Fitting a nanobody to the strand and helix of a LeuA domain

A methionine, with its flexible, greasy side chain, sits on a helix beside an exposed beta strand. It marks our site on the allosteric (dimerisation) domain of LeuA, a 2-isopropylmalate synthase from a Myxococcales bacterium. All structures and binding changes here are a model's predictions, not laboratory observations.

Target: MGDTDNDEIGRAAAAALEAANTWRGERWFEAADIQLVLELNGGQAPVVTGWTARLGNVEIAGAATAVIALEMLRDVFRNTTASRRTRR

Starting nanobody: QVQLVESGGGLVQAGDSLRLSCAASGLTSSDNILGWFRQAPGREREFVASINYDGNTRYGTDSVKGRFAISRDNAKNTMYLQMNSLKPEDTAVYYCAALVLIRTGRYHLYWGQGTQVTVSS

In silico complex, binder last:
């Protein structure tokens, strides 16, 4: 994994953090509050099956890359304003 | 369970158009986002376009040149990607994806198996 990959992860994390703090209305969350979890298939020959990103009470599972997980986290916070309808 | 099945890929020449389809089933909430990602050999999977249930769209940087258009037919649970003026750089496996709320606060991103698009010069 090269330096460009680390830069992309860092930028995606910062964008998710900014979206969460904008949703919160204050600088509540810090970078250390973001959890990024590598998912592995069990057994004797483990393989990466996906990524999970968590911040606050929001969790994104099933992403193919860490950047995608963080981008989806950002998008959920951007979309969960008071003007958003929640349905079932 | 959520299932996504892509179709419409193939081998085309530069300048051609293709329309990709994604048939979605098992979506448990209308509050979902459907999208397309692509992965070229040796590269990471990247965002192409998305559309929510209300029809609001978002595009990746390359698609802002006005060549690609995403749409969805909620009655058929089918999403489309119209790709015009195709370039060899568009060669990739294209994946249908769905971001679905599965319980309070928890979203899952589901993936199709992918359809190959190859653009020859």
């Amino acid at each position: 994994m090269g330096d460009t990959d680390n830069d992309e992860i860092g930028r995606a994390a910062a964008a998710a953090l900014e979206a969460a703090n904008t949703w919160r209305g204050e600088r509540w969350f810090e970078a250390a509050d973001i959890q990024l979890v590598l998912e592995l298939n069990g057994g004797q020959a483990p393989v990466v099956t996906g990524w999970t990103a968590r911040l606050g009470n929001v969790e994104i599972a099933g992403a193919a890359t860490a950047v995608i997980a963080l981008e989806m986290l950002r998008d959920v916070f951007r979309n969960t304003t008071a003007s958003r309808r929640t349905r079932r | 369970q959520v299932q996504l099945v892509e179709s419409g890929g193939g081998l085309v020449q530069a300048g051609d158009s293709l329309r990709l389809s994604c048939a979605a089933s098992g979506l448990t909430s209308s509050d979902n986002i459907l999208g397309w990602f692509r992965q070229a050999p040796g590269r990471e999977r990247e965002f192409v376009a998305s559309i929510n249930y209300d029809g609001n769209t978002r595009y990746g940087t390359d698609s802002v040149k006005g060549r690609f258009a995403i749409s969805r037919d909620n009655a058929k649970n089918t999403m489309y990607l119209q790709m015009n003026s195709l370039k060899p750089e568009d060669t990739a496996v294209y994946y249908c994806a769905a971001l679905v709320l599965i319980r309070t606060g928890r979203y899952h991103l589901y993936w199709g198996q992918g359809t190959q698009v190859t653009v020859s010069s």

Numbering runs sequentially along each chain, without an antibody scheme. The nanobody's third binding loop, CDR3, lies along the target strand, forming backbone hydrogen bonds with Glu59 and Ala61. Its Leu99 and Leu109 touch that methionine, the target's Met72, while Arg58 in CDR2 reaches the same helix. Each mutant is made from, and compared with, the best design so far, initially this one.

Q: What do p.Asn52Asp and p.Gly105Arg do?

A: They are predicted to impair binding. Asn52 in CDR2 has no steady target contact, while Gly105 in CDR3 hydrogen bonds to the backbone of the target's Glu59. Arginine may fit poorly there, but the mutant cannot be placed confidently, so the cause is uncertain.

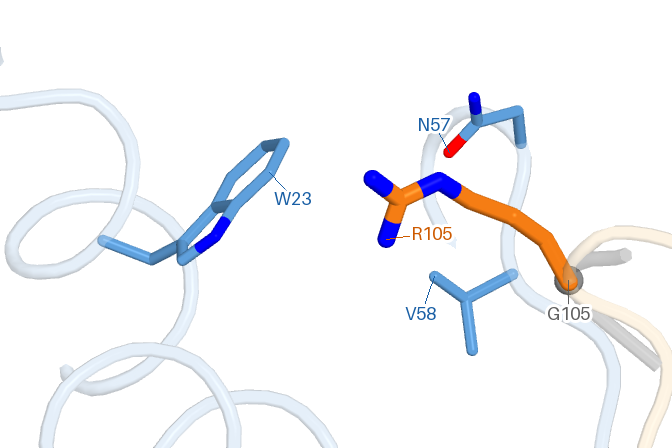
The p.Gly105Arg change near target Trp23, Asn57 and Val58, with the old side chain gray, the new one orange and target residues blue. These views use one predicted model apiece and draw its polar contacts as dashes; the text counts only contacts that most of the models share.

Q: How about p.Thr28Arg with p.Tyr107Asn?

A: This pair is also expected to impair binding. Position 28 in CDR1 makes no steady contact either way. In CDR3, Tyr107 rests against the target's Val58, Ile60 and Val76. Asparagine keeps the backbone bonds and adds a hydrogen bond, but touches only Ile60 of the three. A small polar residue probably covers this hydrophobic patch poorly.

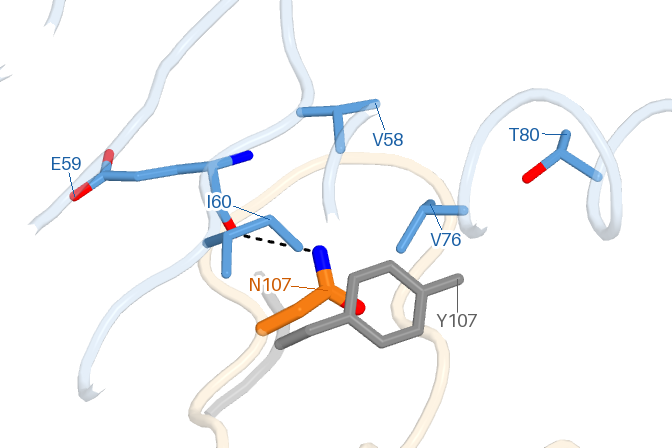
The p.Tyr107Asn change beside target Val58, Ile60 and Val76.

Q: What happens with p.Leu99Ile and p.His108Phe?

A: The model predicts that they greatly impair binding. Beforehand, Leu99 touches the target's Ile60 and Met72, and His108, also in CDR3, touches its Ala61. No reliable pose emerges afterward, leaving either change a suspect.

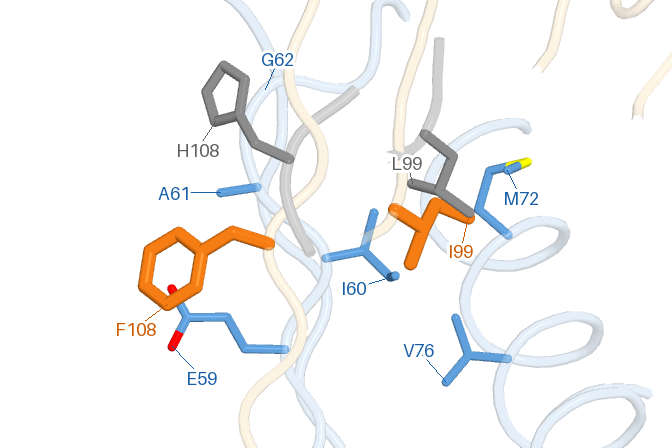
The p.Leu99Ile and p.His108Phe changes near target Ile60, Ala61 and Met72.

Q: And p.Tyr107Trp with p.Leu109Phe?

A: These are predicted to improve binding, and the mutant becomes the best design so far. Leu109 touches the target's Ala63 and Met72; phenylalanine adds Ile60, Gly62 and Ile68. Trp107 gives up target Val58 but keeps Ile60 and Val76, and both positions retain their backbone bonds. Broad rings plausibly fill the space between strand and helix better, though their contributions cannot be separated.

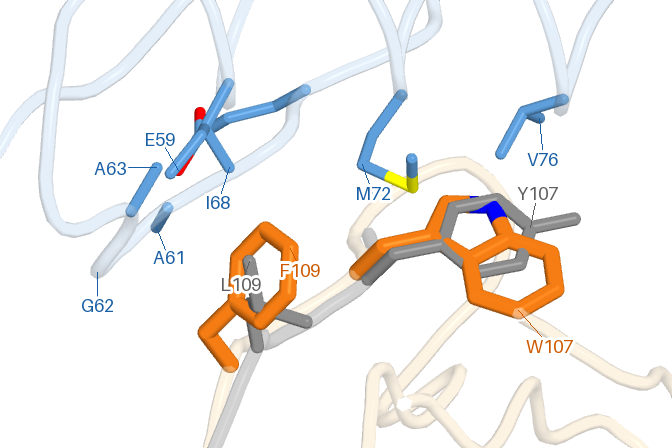
The p.Leu109Phe and p.Tyr107Trp changes near target Ala63, Ile68, Met72 and Val76.

Q: What comes of p.Thr104His and p.Gly105Lys?

A: The prediction is that they impair binding. Neither residue at CDR3 position 104 holds a target contact. Lys105 preserves glycine's backbone bond and newly touches the target's Asn57 and Val58. Those additions do not explain the loss; perhaps the loop needs glycine's freedom to bend.

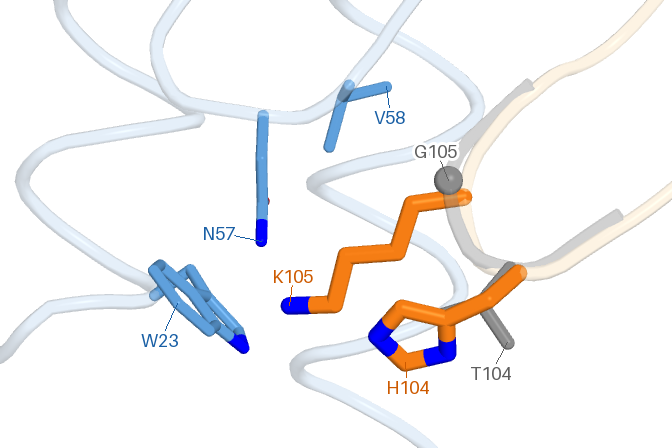
The p.Gly105Lys and p.Thr104His changes near target Trp23, Asn57 and Val58.

Q: How do p.Gly105Leu and p.Trp107Tyr fare?

A: Together they are predicted to impair binding severely. Leu105, like lysine, reaches the target's Asn57 and Val58. Tyr107 regains target Val58, while the nanobody's framework residue Phe47 loses target Met72. The backbone bonds survive, so a strained loop or the smaller ring could be responsible.

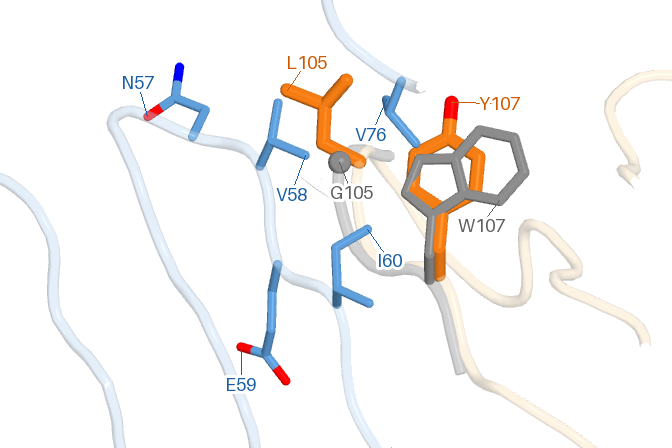
The p.Trp107Tyr and p.Gly105Leu changes beside target Asn57, Val58, Ile60 and Val76.

Q: What about p.Gly105Ser with p.Phe109Leu?

A: This mutant is expected to impair binding. Ser105 keeps the backbone bond and touches the target's Asn57. Leu109 still meets the target's Met72 but loses Ile60 and Ile68. That fits a preference for phenylalanine's reach, although replacing glycine may also cost something.

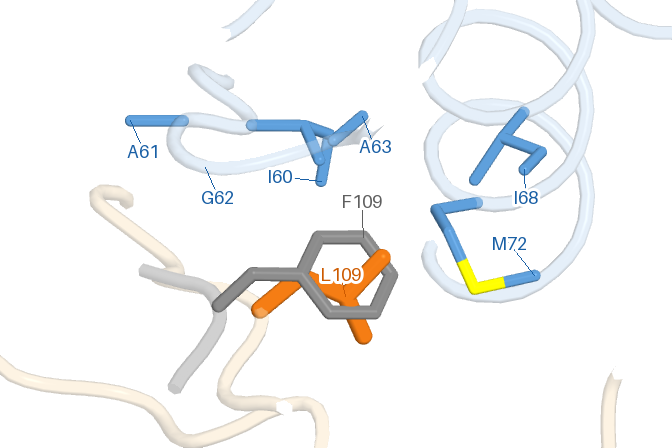
The p.Phe109Leu change among target Ile60, Ile68 and Met72.

Q: What follows from p.Arg58Phe and p.Leu99Ile?

A: Predicted binding stays about the same, and neither change is kept. Arg58 forms a salt bridge with the target's Asp75 but sits near its positive Arg74. Phenylalanine removes both attraction and repulsion, resting against target Asp75 and Arg78. Ile99 holds target Met72 but loses Ile60. Gains and losses may cancel.

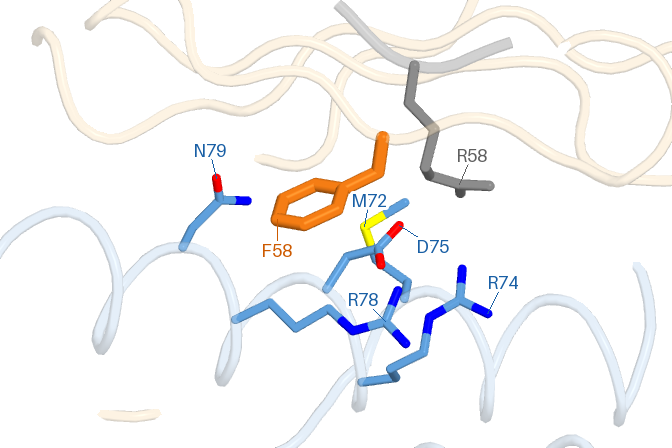
The p.Arg58Phe change near target Arg74, Asp75 and Arg78.

Q: And if p.Leu99Ile comes with p.Phe109Leu?

A: A large impairment of binding is predicted. Both original residues touch the target's Ile60 and Met72, and the mutant has no trustworthy pose. Since Ile99 is tolerated in a mutant retaining Phe109, disturbing both sides of this cluster at once may be the problem.

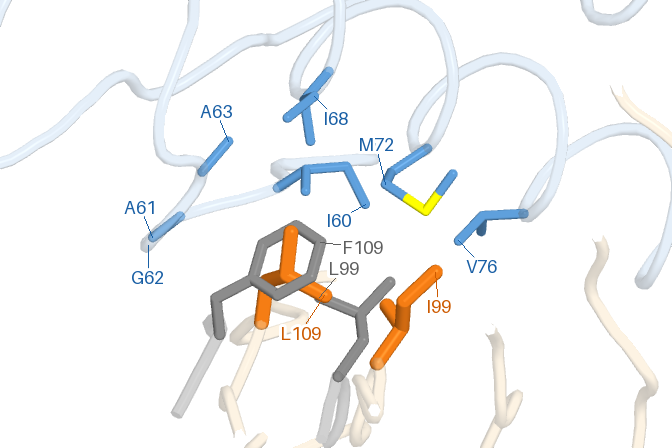
The p.Phe109Leu and p.Leu99Ile changes around target Ile60, Ile68 and Met72.

Q: What do p.Gly105Ile and p.Arg106Thr bring?

A: They are predicted to impair binding sharply. Both CDR3 positions engage the target's Glu59, Gly105 through the backbone and Arg106 through a salt bridge. Threonine cannot supply that charge, and branched isoleucine restricts the backbone, but without a dependable pose these remain guesses.

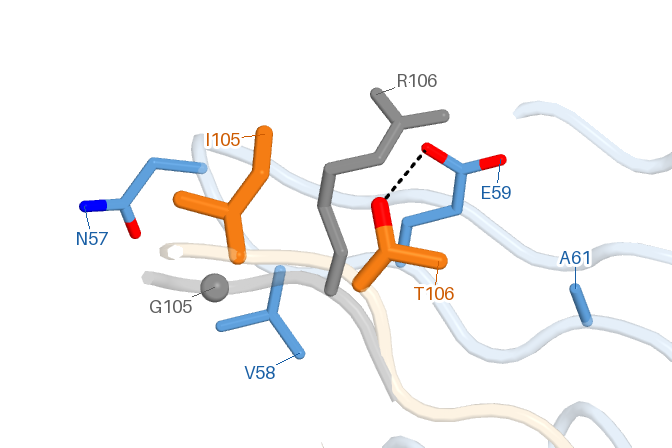
The p.Gly105Ile and p.Arg106Thr changes near target Asn57, Val58 and Glu59.

Q: How about p.Asn52Thr and p.Phe109Gln?

A: The model expects these to impair binding greatly. Asn52 only grazes the target's Asn79, whereas Phe109 sits among hydrophobic side chains. Polar glutamine there is the likelier cause, though the mutant's position on the target is unresolved.

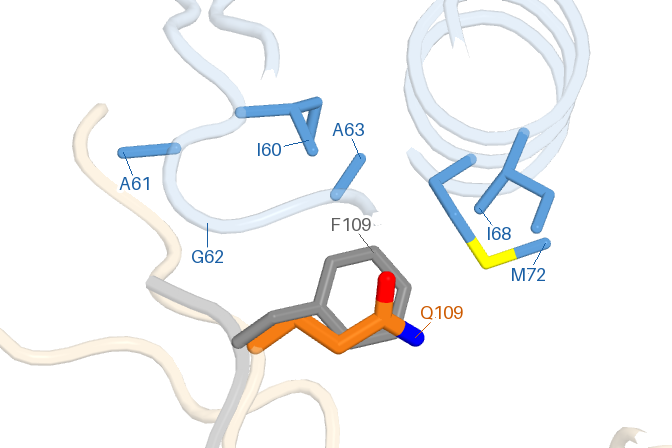
The p.Phe109Gln change near target Ile60, Ile68 and Met72.

Q: What happens with p.Arg58His and p.Arg106Lys?

A: The pair is predicted to improve binding, and both changes are carried forward. His58 gives up the salt bridge to the target's Asp75 but still touches it, avoids the repulsion from Arg74, meets Arg78 and hydrogen bonds to Asn79. A mostly neutral, polar ring seems suited to this mixture of charges. Lys106 stays against the target's Glu59, though arginine's salt bridge is not seen in this structure.

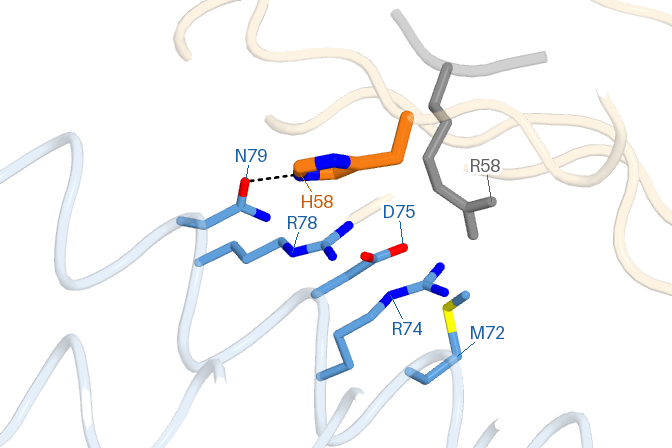
The p.Arg58His change beside target Arg74, Asp75, Arg78 and Asn79.

Q: How do p.Asn56Tyr and p.Trp107Leu turn out?

A: They are expected to impair binding heavily. In CDR2, Asn56 brushes the target's Asn79 and Ala82, while tyrosine settles against Ala82. Leu107 keeps tryptophan's backbone bonds and still touches target Ile60 and Val76. The contacts offer little explanation, though leucine has less surface to bury.

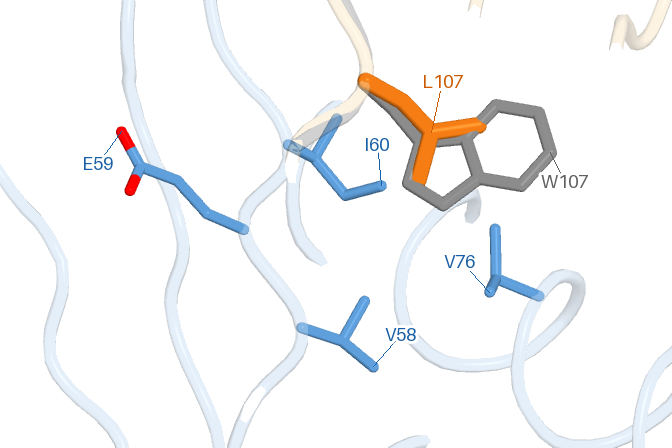
The p.Trp107Leu change near target Ile60 and Val76.

Q: What about p.Asn56Ile with p.His108Glu?

A: This combination is predicted to improve binding, making it the best design so far. Like asparagine, Ile56 only skims the target's Asn79 and Ala82. Glu108 has less contact with target Ala61 than histidine does, and the nanobody's Asn52 loses its contact with target Asn79. Nothing here accounts for the gain.

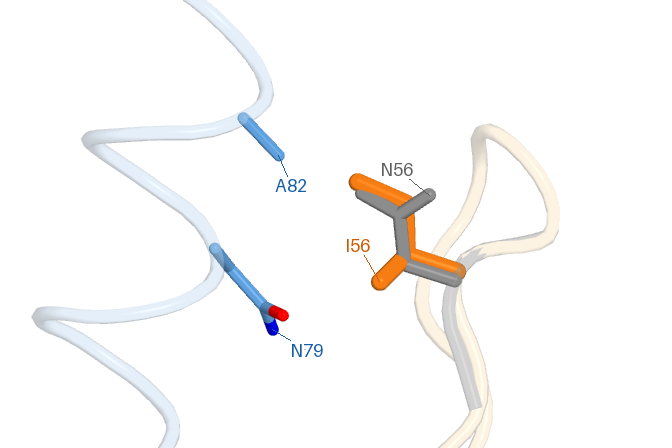
The p.Asn56Ile change near target Asn79 and Ala82.

Q: What comes of p.Ile33Leu and p.Ile56Arg?

A: The forecast is that they strongly impair binding. Ile33 in CDR1 lightly touches the target's Val76 and Asn79, and neither replacement keeps a steady contact. The nanobody's His58 also loses its contact with target Asp75 and its hydrogen bond to Asn79, suggesting that these peripheral residues help position it.

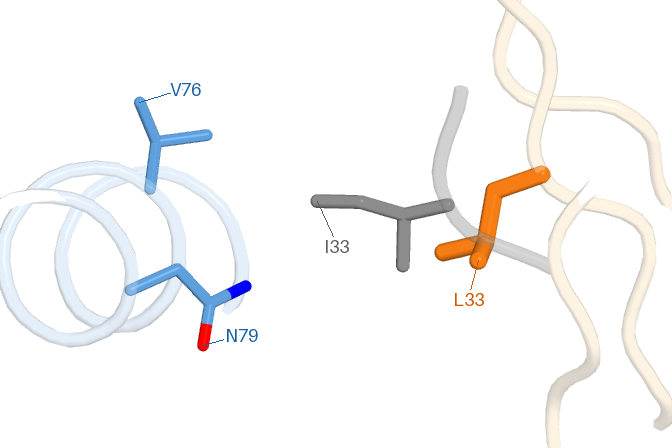
The p.Ile33Leu change near target Val76 and Asn79.

Q: And p.His58Asp with p.Phe109Ile?

A: These are predicted to impair binding substantially. Asp58 forms salt bridges with the target's Arg74 and Arg78, but sits near its negative Asp75 and lacks the bond to Asn79. Ile109 loses target Ile68, and framework Trp111 shifts from target Ala63 and Ala64 onto Ile68. Repulsion, poorer packing or both may outweigh the new bridges.

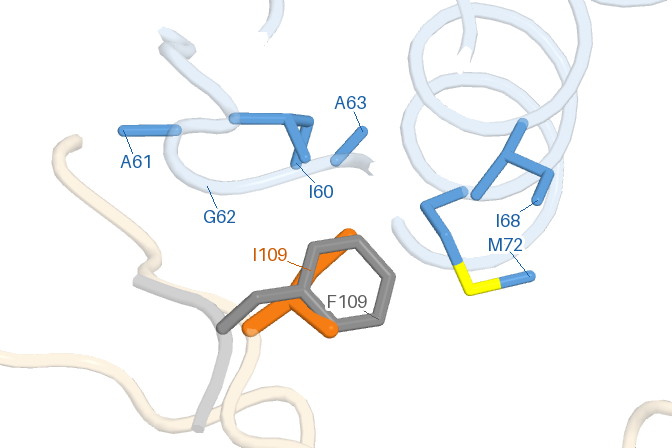
The p.Phe109Ile change among target Ile60, Ala63, Ile68 and Met72.

Q: What do p.Trp107Tyr and p.Phe109Gln do?

A: They are expected to impair binding drastically. Trp107 and Phe109 together cover the target's Ile60, Ile68, Met72 and Val76. As with the earlier Gln109 mutant, no credible pose is found, consistent with a polar side chain being unwelcome there.

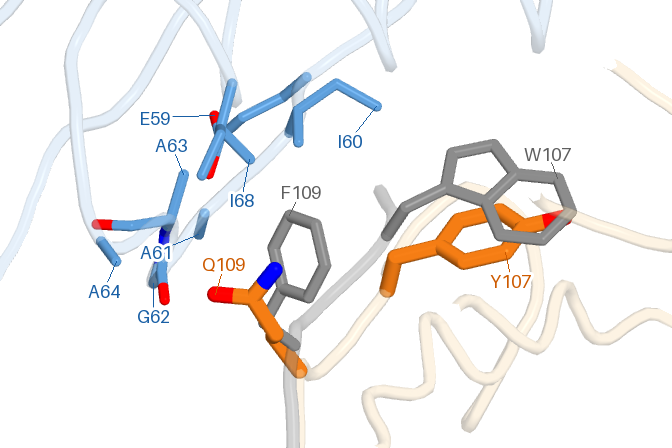
The p.Phe109Gln and p.Trp107Tyr changes, overlaid on the earlier design's pose, near target Ile60, Ala63 and Ile68.

The best design overall carries p.Asn56Ile, p.Arg58His, p.Arg106Lys, p.Tyr107Trp, p.His108Glu and p.Leu109Phe. It is predicted to bind far better than the starting nanobody, with a confidently modelled interface.

Final nanobody: QVQLVESGGGLVQAGDSLRLSCAASGLTSSDNILGWFRQAPGREREFVASINYDGITHYGTDSVKGRFAISRDNAKNTMYLQMNSLKPEDTAVYYCAALVLIRTGKWEFYWGQGTQVTVSS

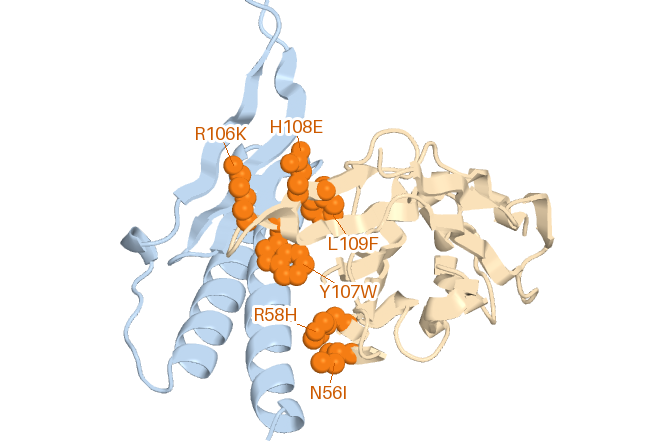
The final complex, with the target pale blue, the nanobody pale orange and side chains that differ from the start as orange spheres.

So what does this target want? The predictions favor a CDR3 whose backbone pairs with the target's Glu59 and Ala61, and large aromatics, Trp107 and Phe109, covering the target's Ile60, Ile68, Met72 and Val76. The nanobody's Leu99 and framework Phe37, Phe47 and Trp111 surround that core with more hydrophobic surface.

At the edges, they favor glycine at nanobody position 105, a positive residue at 106 (lysine forms a salt bridge with target Glu59 in the final model), and histidine at 58, where the target helix mixes charges. Ile33, Ile56 and Glu108 are worth keeping, though their roles are unclear. The predictions discourage side chains at 105, smaller or polar residues at 107 and 109, and a full charge at 58. Because every mutant combines two changes, each preference is an inference from the pattern.